Changing a minibinder against a Baekduia cupin protein

The target is a cupin domain-containing protein from Baekduia sp.

Target sequence: MAPAGTTPPHRGGGGRRLPRSGRVTSEPVRVEKPWGHELIMERNDDFVVKRILLRAGHRSSLQLHVRKREWVIVEAGQVELTIGADPQALEVRTLQAGGVYRVPPGTVHRVLAVDDATILEIATPGDDDIVRLDDDYGRGT

Starting binder sequence: MNKEIPEKFFEKNPKVDWNLYFAAKKVFEKLKKKGDLNEKELKKARDKRIKKLVKKYGFDFEKFGVSEEEYFKLFEKKFDEFIKIFKENQ

Here is the predicted structure of the unmutated complex.
């Protein structure tokens, strides 16, 4: 559940009350990261949708989710996916725009942007279940 | 108040979470394969693994003003949460 917005727009609509709940803005929540940023497009009790923008040559942390299940679509660019259930036996795959992959719970994974890349992530809710091993940017502090 | 300090410890030492996860996974899989997945055997294997981790990170506990016993309980809680999830995923 996202926190309430900082400045709710006020719109007094006559017979057009939809969508009157301007407080629940359709604006994506932007989250800055060392490798780029995330746009949280939707967050509710059923799923989360994020658009993730990675700058060329940067990579996410090596991580897993304890409960979270992800479905991921490469929208643009080329990524190198490191993935597996056993951290001692990870595989590496190259994916281009249109490529898809899944991240079941407990699956170790990391994404490297070969060039500027955009990926779309659809996931079950549960933002506080990530376990990170390694990070190029020291975010484990 | 001391709850905040233990969470900051994990944020600054992400390898502890990683090690707890895989220790719990290894214990779970080993006991399941042997047919020994029960509370008694889980507690025994858990306590053995956590004792090693607490000993490994003992110098950090003094920085937070929290006893080793409190950290042992926190590691137990995380370990048991992982085990619960592994059982749910069967």
């Amino acid at each position: 559940m996202a926190p309430a917005g900082t400045t709710p727009p006020h719109r007094g609509g006559g017979g057009r009350r939809l969508p009157r709940s301007g407080r629940v803005t359709s604006e994506p929540v932007r989250v800055e990261k060392p490798w780029g940023h995330e746009l949280i497009m939707e967050r509710n009790d059923d799923f989360v949708v994020k658009r993730i923008l990675l700058r060329a040559g940067h990579r996410s942390s090596l991580q897993l989710h304890v409960r979270k299940r992800e479905w991921v679509i490469v929208e643009a660019g080329q990524v190198e996916l490191t993935i597996g259930a056993d951290p001692q036996a990870l595989e590496v795959r190259t994916l281009q725009a249109g490529g898809v992959y899944r991240v079941p719970p407990g699956t170790v994974h990391r994404v490297l942007a070969v060039d500027d890349a955009t990926i779309l992530e659809i996931a079950t809710p549960g933002d506080d279940d990530i376990v990170r091993l390694d990070d190029d940017y020291g975010r484990g502090t | 108040m001391n709850k905040e300090i233990p969470e900051k410890f994990f944020e600054k030492n992400p390898k502890v979470d990683w090690n707890l996860y895989f220790a719990a996974k290894k214990v779970f899989e080993k006991l399941k394969k042997k047919g020994d997945l029960n509370e008694k055997e889980l507690k025994k294997a858990r306590d053995k693994r956590i004792k090693k981790l607490v000993k490994k990170y003992g110098f950090d506990f003094e920085k937070f003003g929290v006893s080793e016993e409190e950290y042992f309980k926190l590691f137990e809680k995380k370990f048991d949460e992982f085990i619960k999830i592994f059982k749910e995923n069967q």

Every structure and effect described here comes from a computed prediction of the interface, not a measurement.

What happens when the binder's lysine 12 changes to glutamate and proline 14 to valine? Lys12 rests against the target's Thr141, and Pro14 against its Gly140. Predicted affinity holds about steady, so the starting design stays. Val14 still meets Gly140, while Glu12 has no lasting contact, which suggests that touching Thr141 matters little.

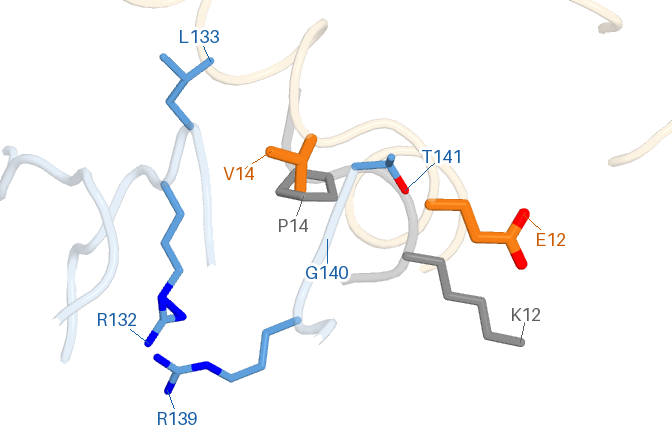
Proline 14 to valine and lysine 12 to glutamate near target Gly140 and Thr141, with old side chains gray, new ones orange and target residues blue. These views use one predicted model apiece and draw its polar contacts as dashes; only those that persist from model to model count as bonds in the text.

What about aspartate 17 to lysine? Asp17, in the binder's first helix, only grazes the target's Val131. Predicted affinity rises, making this mutant the best design so far. Lys17 lies against Val131, forms a salt bridge with target Asp129 and hydrogen bonds to the backbone of target Ile130. Binder Lys78 also pairs with Asp129, and binder Trp18 trades the target's Leu62 for Pro87. A long, positive side chain probably suits this acidic spot better than a short, negative one.

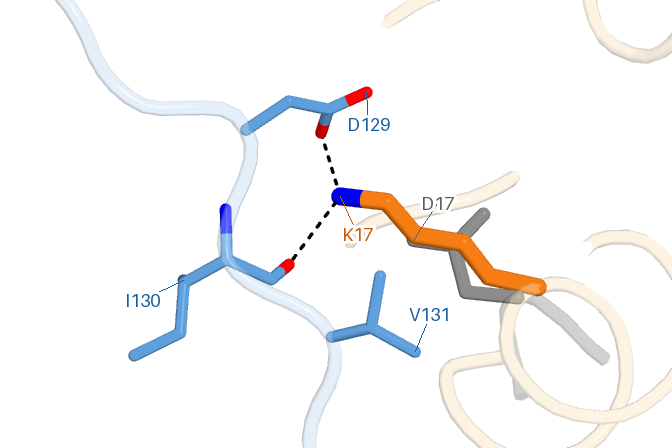
Aspartate 17 to lysine, beside target Asp129, Ile130 and Val131.

How does proline 14 to alanine fare alongside lysine 17 to aspartate? Pro14 touches target Gly140, and Lys17 engages the target from Asp129 to Val131. The predicted effect is negative, and neither change is kept. Ala14 just brushes target Arg132, and Asp17 scarcely reaches Val131. Both salt bridges to Asp129 disappear, as does a hydrogen bond from binder Lys25 to the backbone of target Ala85. Undoing the previous gain could explain this, though alanine may contribute.

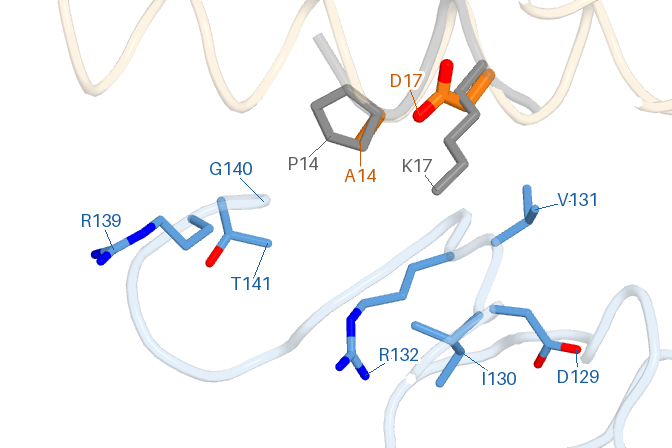
Proline 14 to alanine and lysine 17 to aspartate, with target Asp129 to Arg132 and Gly140.

What if tyrosine 21 goes to leucine and lysine 78 to phenylalanine? Tyr21, in the first helix, covers target Leu64 and Val66, while Lys78, in the third, pairs with target Asp129. Predicted affinity falls sharply, and the mutant is dropped. It cannot be placed reliably on the target, so its contacts are unknown. Losing the aromatic ring, the charge or both may be responsible.

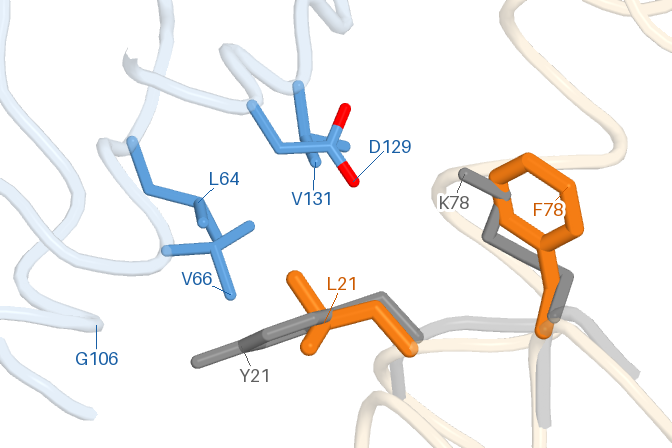
Tyrosine 21 to leucine and lysine 78 to phenylalanine, overlaid on the earlier design's pose near target Leu64, Val66 and Asp129.

What comes of proline 14 to glutamine with phenylalanine 86 to methionine? Pro14 sits against target Gly140, whereas Phe86, in the third helix, has no regular target partner. The pair is predicted to boost binding and joins the best design so far. Gln14 touches target Arg132 and hydrogen bonds to its backbone, while its own backbone bonds to that of Gly140. Met86 stays off the target, and binder Lys78 loses its salt bridge. Glutamine offers a polar side chain and a backbone NH that proline lacks, a plausible explanation, although neither change is tested alone.

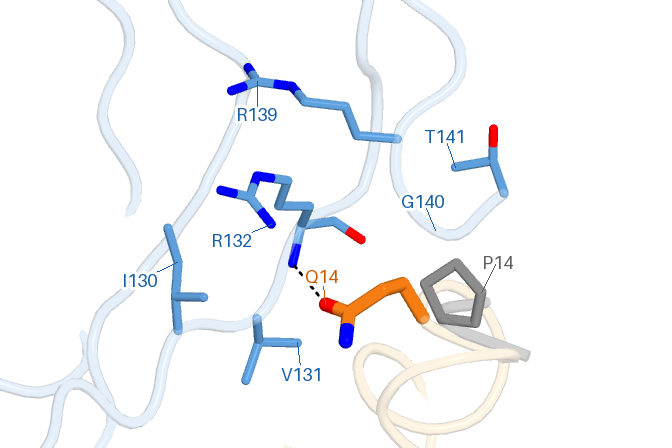
Proline 14 to glutamine, near target Arg132 and Gly140.

Does lysine 77 to isoleucine make a difference? Lys77, in the third helix, has no consistent contact with the target. The predicted effect is neutral, and lysine stays. Ile77 finds no partner either, so its hydrophobic surface presumably goes unused.

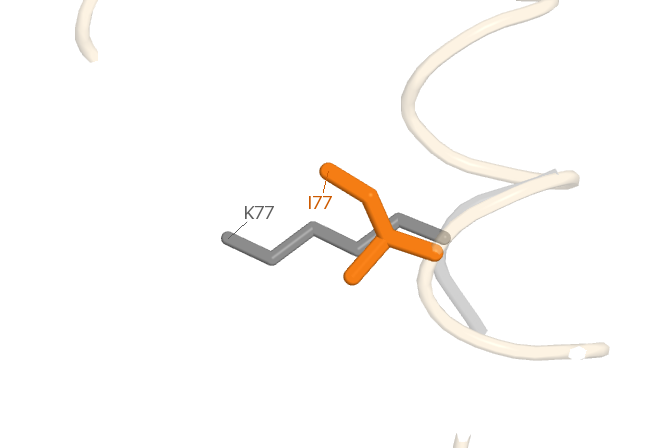
Lysine 77 to isoleucine, with no target residue near enough to show.

How about lysine 17 to arginine with isoleucine 85 to valine? Lys17 engages target Asp129, Ile130 and Val131, and Ile85, in the third helix, leans on target Val66 and Arg67. These changes are expected to hurt and are set aside. Arg17 keeps the backbone bond and the Val131 contact but loses the salt bridge. Val85 keeps both neighbors, while binder Asn89 loses a hydrogen bond to the backbone of Val66. Arginine's broader tip or valine's smaller bulk may fit less well.

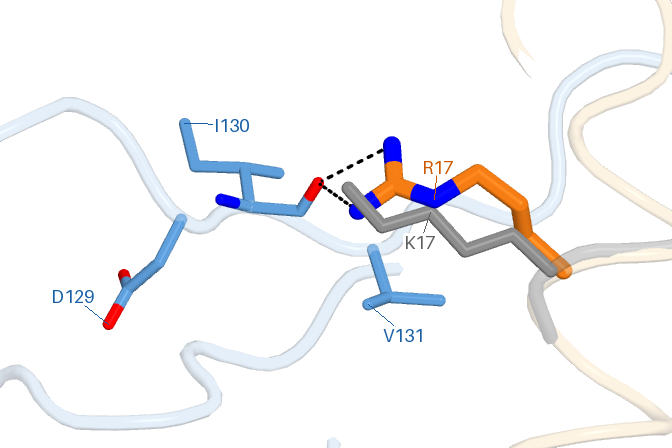
Lysine 17 to arginine, beside target Asp129, Ile130 and Val131.

What does alanine 23 to serine do? Ala23 belongs to the first helix but does not steadily touch the target. Predicted affinity is essentially unchanged, so alanine remains. Ser23 also stays out of the interface, which probably explains the indifference.

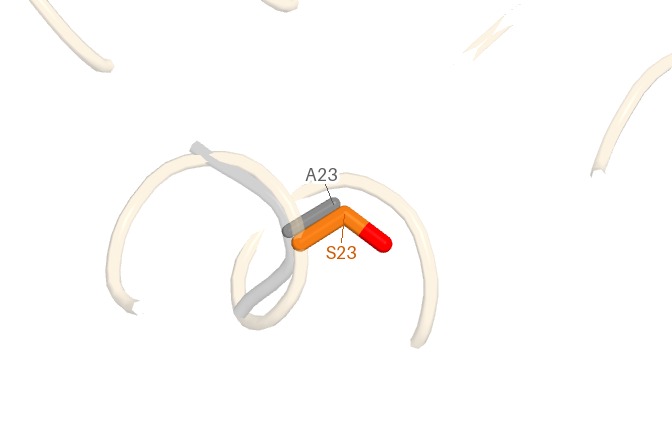
Alanine 23 to serine, with no target residue close by.

What follows from phenylalanine 22 to tyrosine and asparagine 89 to leucine? Phe22, in the first helix, nestles against target Leu64, Pro87 and Val108. Asn89, in the third, touches target Pro105 and bonds to the backbone of Val66. Predicted affinity rises, and both changes carry forward. Leu89 keeps only the Pro105 contact, Tyr22 has no stable partner, and binder Trp18 lets go of target Gln63, Val108 and Arg132. Leucine may suit the nonpolar proline ring, but these contact losses do not explain the gain.

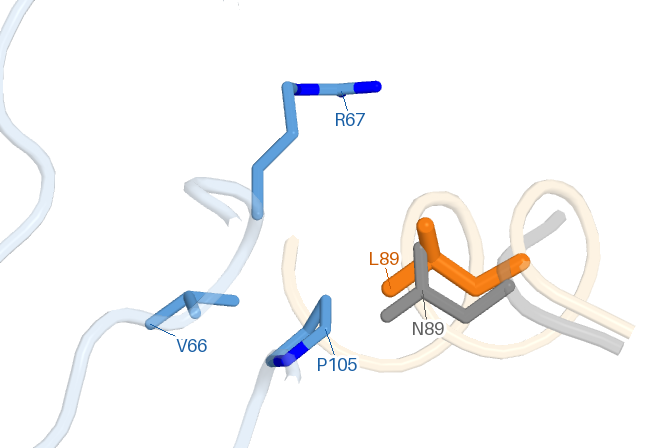
Asparagine 89 to leucine, near target Val66, Arg67 and Pro105.

How does the interface respond to tyrosine 21 to tryptophan? Tyr21 still lies across target Leu64 and Val66. The change is predicted to diminish binding, so tyrosine stays. Trp21 keeps both contacts and also reaches target Gly106. Touching more of the target is not necessarily an advantage, and the larger ring may sit awkwardly or miss tyrosine's hydroxyl.

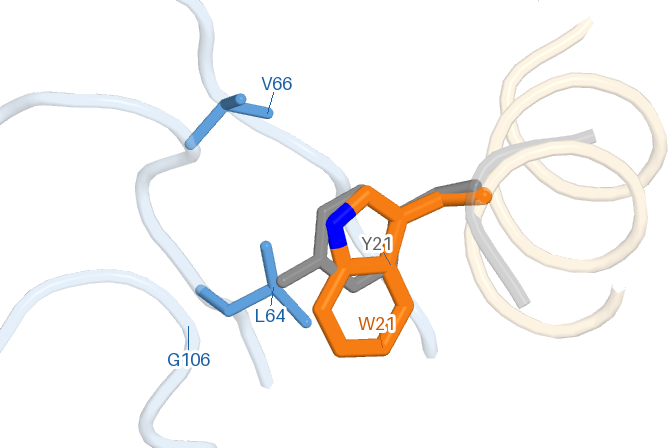
Tyrosine 21 to tryptophan, with target Leu64, Val66 and Gly106.

What about two charge reversals, glutamate 11 to lysine and arginine 49 to glutamate? Glu11, in a binder loop, skims target Gly140, and Arg49, in the second helix, has no steady hold on the target. Predicted affinity falls, and both are discarded. Lys11 still skims Gly140 and Glu49 gains no partner, so the contacts offer no explanation.

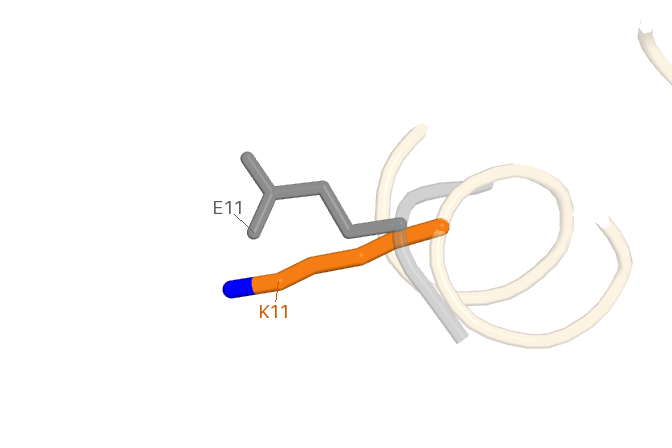
Glutamate 11 to lysine, with no target residue within drawing range.

What happens with lysine 17 to arginine and glutamate 88 to aspartate? In the best design so far, Lys17 bonds to the backbone of target Ile130 and touches Val131, now without its salt bridge. Glu88, in the third helix, pairs with target Arg67. The predicted effect is strongly negative, and the mutant is rejected. No dependable bound arrangement emerges. Both charges are preserved, so side chain length and shape probably matter at one or both sites.

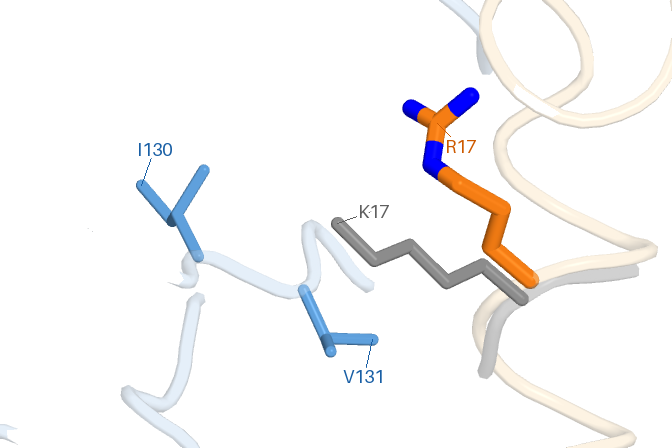
Lysine 17 to arginine, overlaid on the earlier design's pose beside target Ile130 and Val131.

And tyrosine 21 to phenylalanine? This removes only the hydroxyl from the ring resting on target Leu64 and Val66. The change is expected to hurt and is not adopted. Phe21 touches the same residues, so contacts alone do not account for it. Since tryptophan also falls short, the hydroxyl may help position the ring or face the surrounding water.

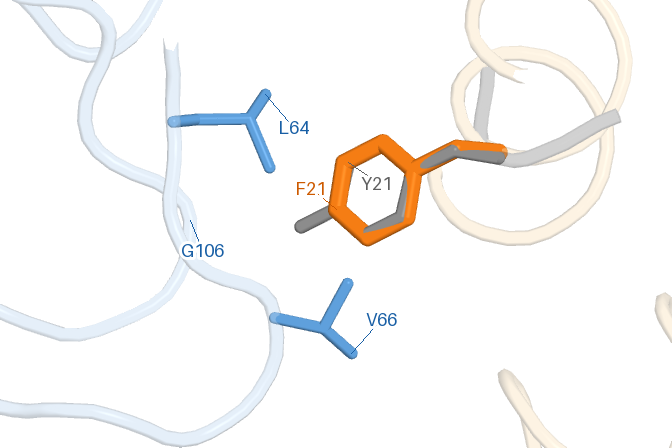
Tyrosine 21 to phenylalanine, with target Leu64, Val66 and Gly106.

Where do glutamate 11 to arginine and glutamate 88 to glutamine lead? Glu11 hardly meets target Gly140, while Glu88 makes its salt bridge to target Arg67. Predicted affinity falls steeply, and both glutamates stay. Arg11 remains at the fringe, and neutral Gln88 only brushes Arg67. The broken salt bridge is a likely cause, but the earlier mutant with a positive residue at position 11 also lost ground, so both changes may count.

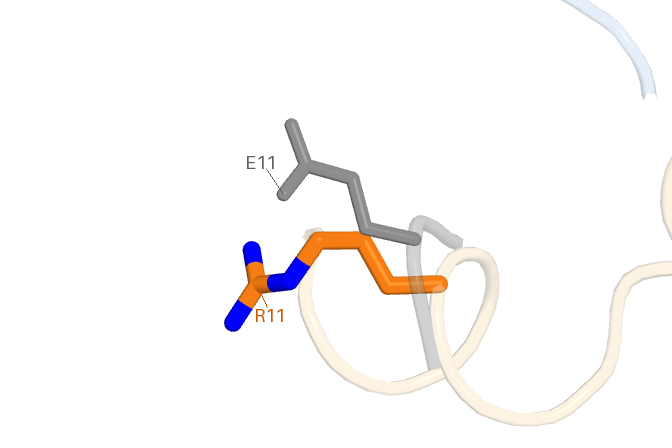
Glutamate 11 to arginine, with no target residue near enough to appear.

What if lysine 17 goes to glutamine and leucine 89 back to asparagine? Lys17 holds the target's Ile130 backbone and Val131, and Leu89 rests on target Pro105. The pair is predicted to diminish binding greatly and is left behind. Gln17 touches Val131 but loses the hydrogen bond, while Asn89 keeps Pro105 and regains its bond to target Val66. The lost bond at position 17, a more polar residue at 89 or both could be the cause.

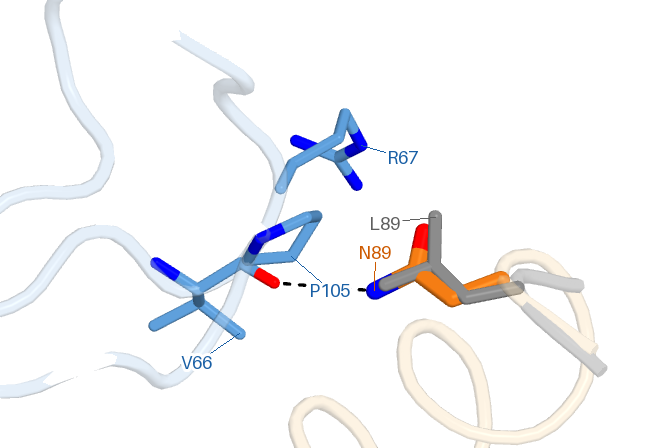
Leucine 89 to asparagine, near target Val66, Arg67 and Pro105.

How does tyrosine 21 to tryptophan do when paired with phenylalanine 82 to leucine? Tyr21 touches target Leu64 and shares target Val66 with Phe82 of the third helix. Predicted affinity falls a long way, and neither change is retained. Trp21 meets target Leu64 and Gly106 but leaves Val66, Leu82 still touches Val66, and binder Trp18 loses target Val131. The drop exceeds that for tryptophan alone, suggesting that Phe82 helps organize this hydrophobic cluster.

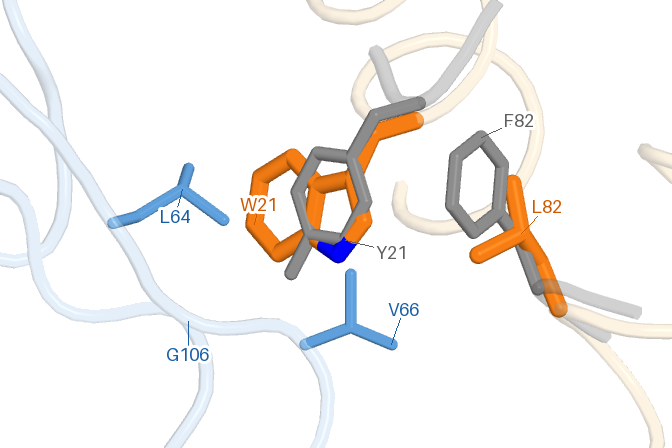
Tyrosine 21 to tryptophan and phenylalanine 82 to leucine, around target Leu64, Val66 and Gly106.

What results from isoleucine 85 to glutamine with leucine 89 to phenylalanine? Ile85 lies against target Val66 and Arg67, and Leu89 against target Pro105. The combination is expected to hurt badly, so the best design so far stands. The mutant's position on the target is too uncertain to read contacts from. A polar group beside Val66 or a bulky ring beside Pro105 might spoil the fit.

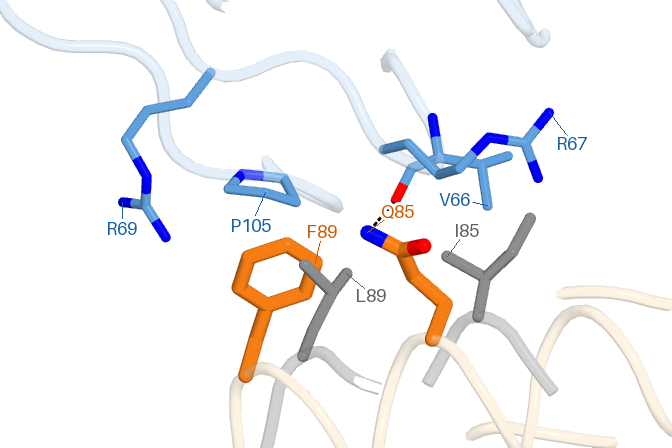
Isoleucine 85 to glutamine and leucine 89 to phenylalanine, with target Val66, Arg67, Arg69 and Pro105.

The best design overall carries proline 14 to glutamine, aspartate 17 to lysine, phenylalanine 22 to tyrosine, phenylalanine 86 to methionine and asparagine 89 to leucine. Its predicted affinity is far above that of the start, and its interface is modelled with confidence.

Final binder sequence: MNKEIPEKFFEKNQKVKWNLYYAAKKVFEKLKKKGDLNEKELKKARDKRIKKLVKKYGFDFEKFGVSEEEYFKLFEKKFDEFIKIMKELQ

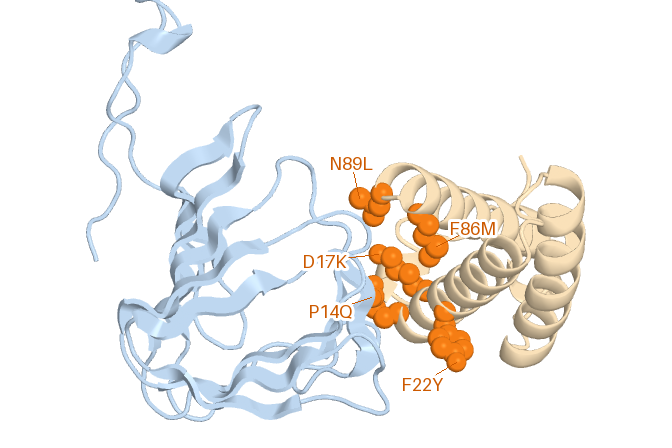
The whole final complex, with the target pale blue, the binder pale orange and side chains that differ from the start as orange spheres.

For this target, the predictions favor a hydrophobic center flanked by polar anchors. In the binder's first helix, Trp18 covers target Leu64, Pro87, Val131 and Leu133, though it is never varied. Position 21, over target Leu64 and Val66, prefers tyrosine to phenylalanine or tryptophan. Gln14 and Lys17 supply hydrogen bonds to the target's backbone at Ile130, Arg132 and Gly140, and lysine is the only gain shown by a single change.

In the third helix, the predictions favor nonpolar Phe82, Ile85 and Leu89 against the target's Val66 and Pro105 patch, with Glu88 reaching target Arg67. That evidence comes from paired changes, so each residue's share is uncertain. The predictions argue against replacing the binder's Lys17 or Tyr21, even with similar residues, and more tentatively against shortening or neutralizing Glu88, shrinking Phe82, making position 85 polar or making position 11 positive.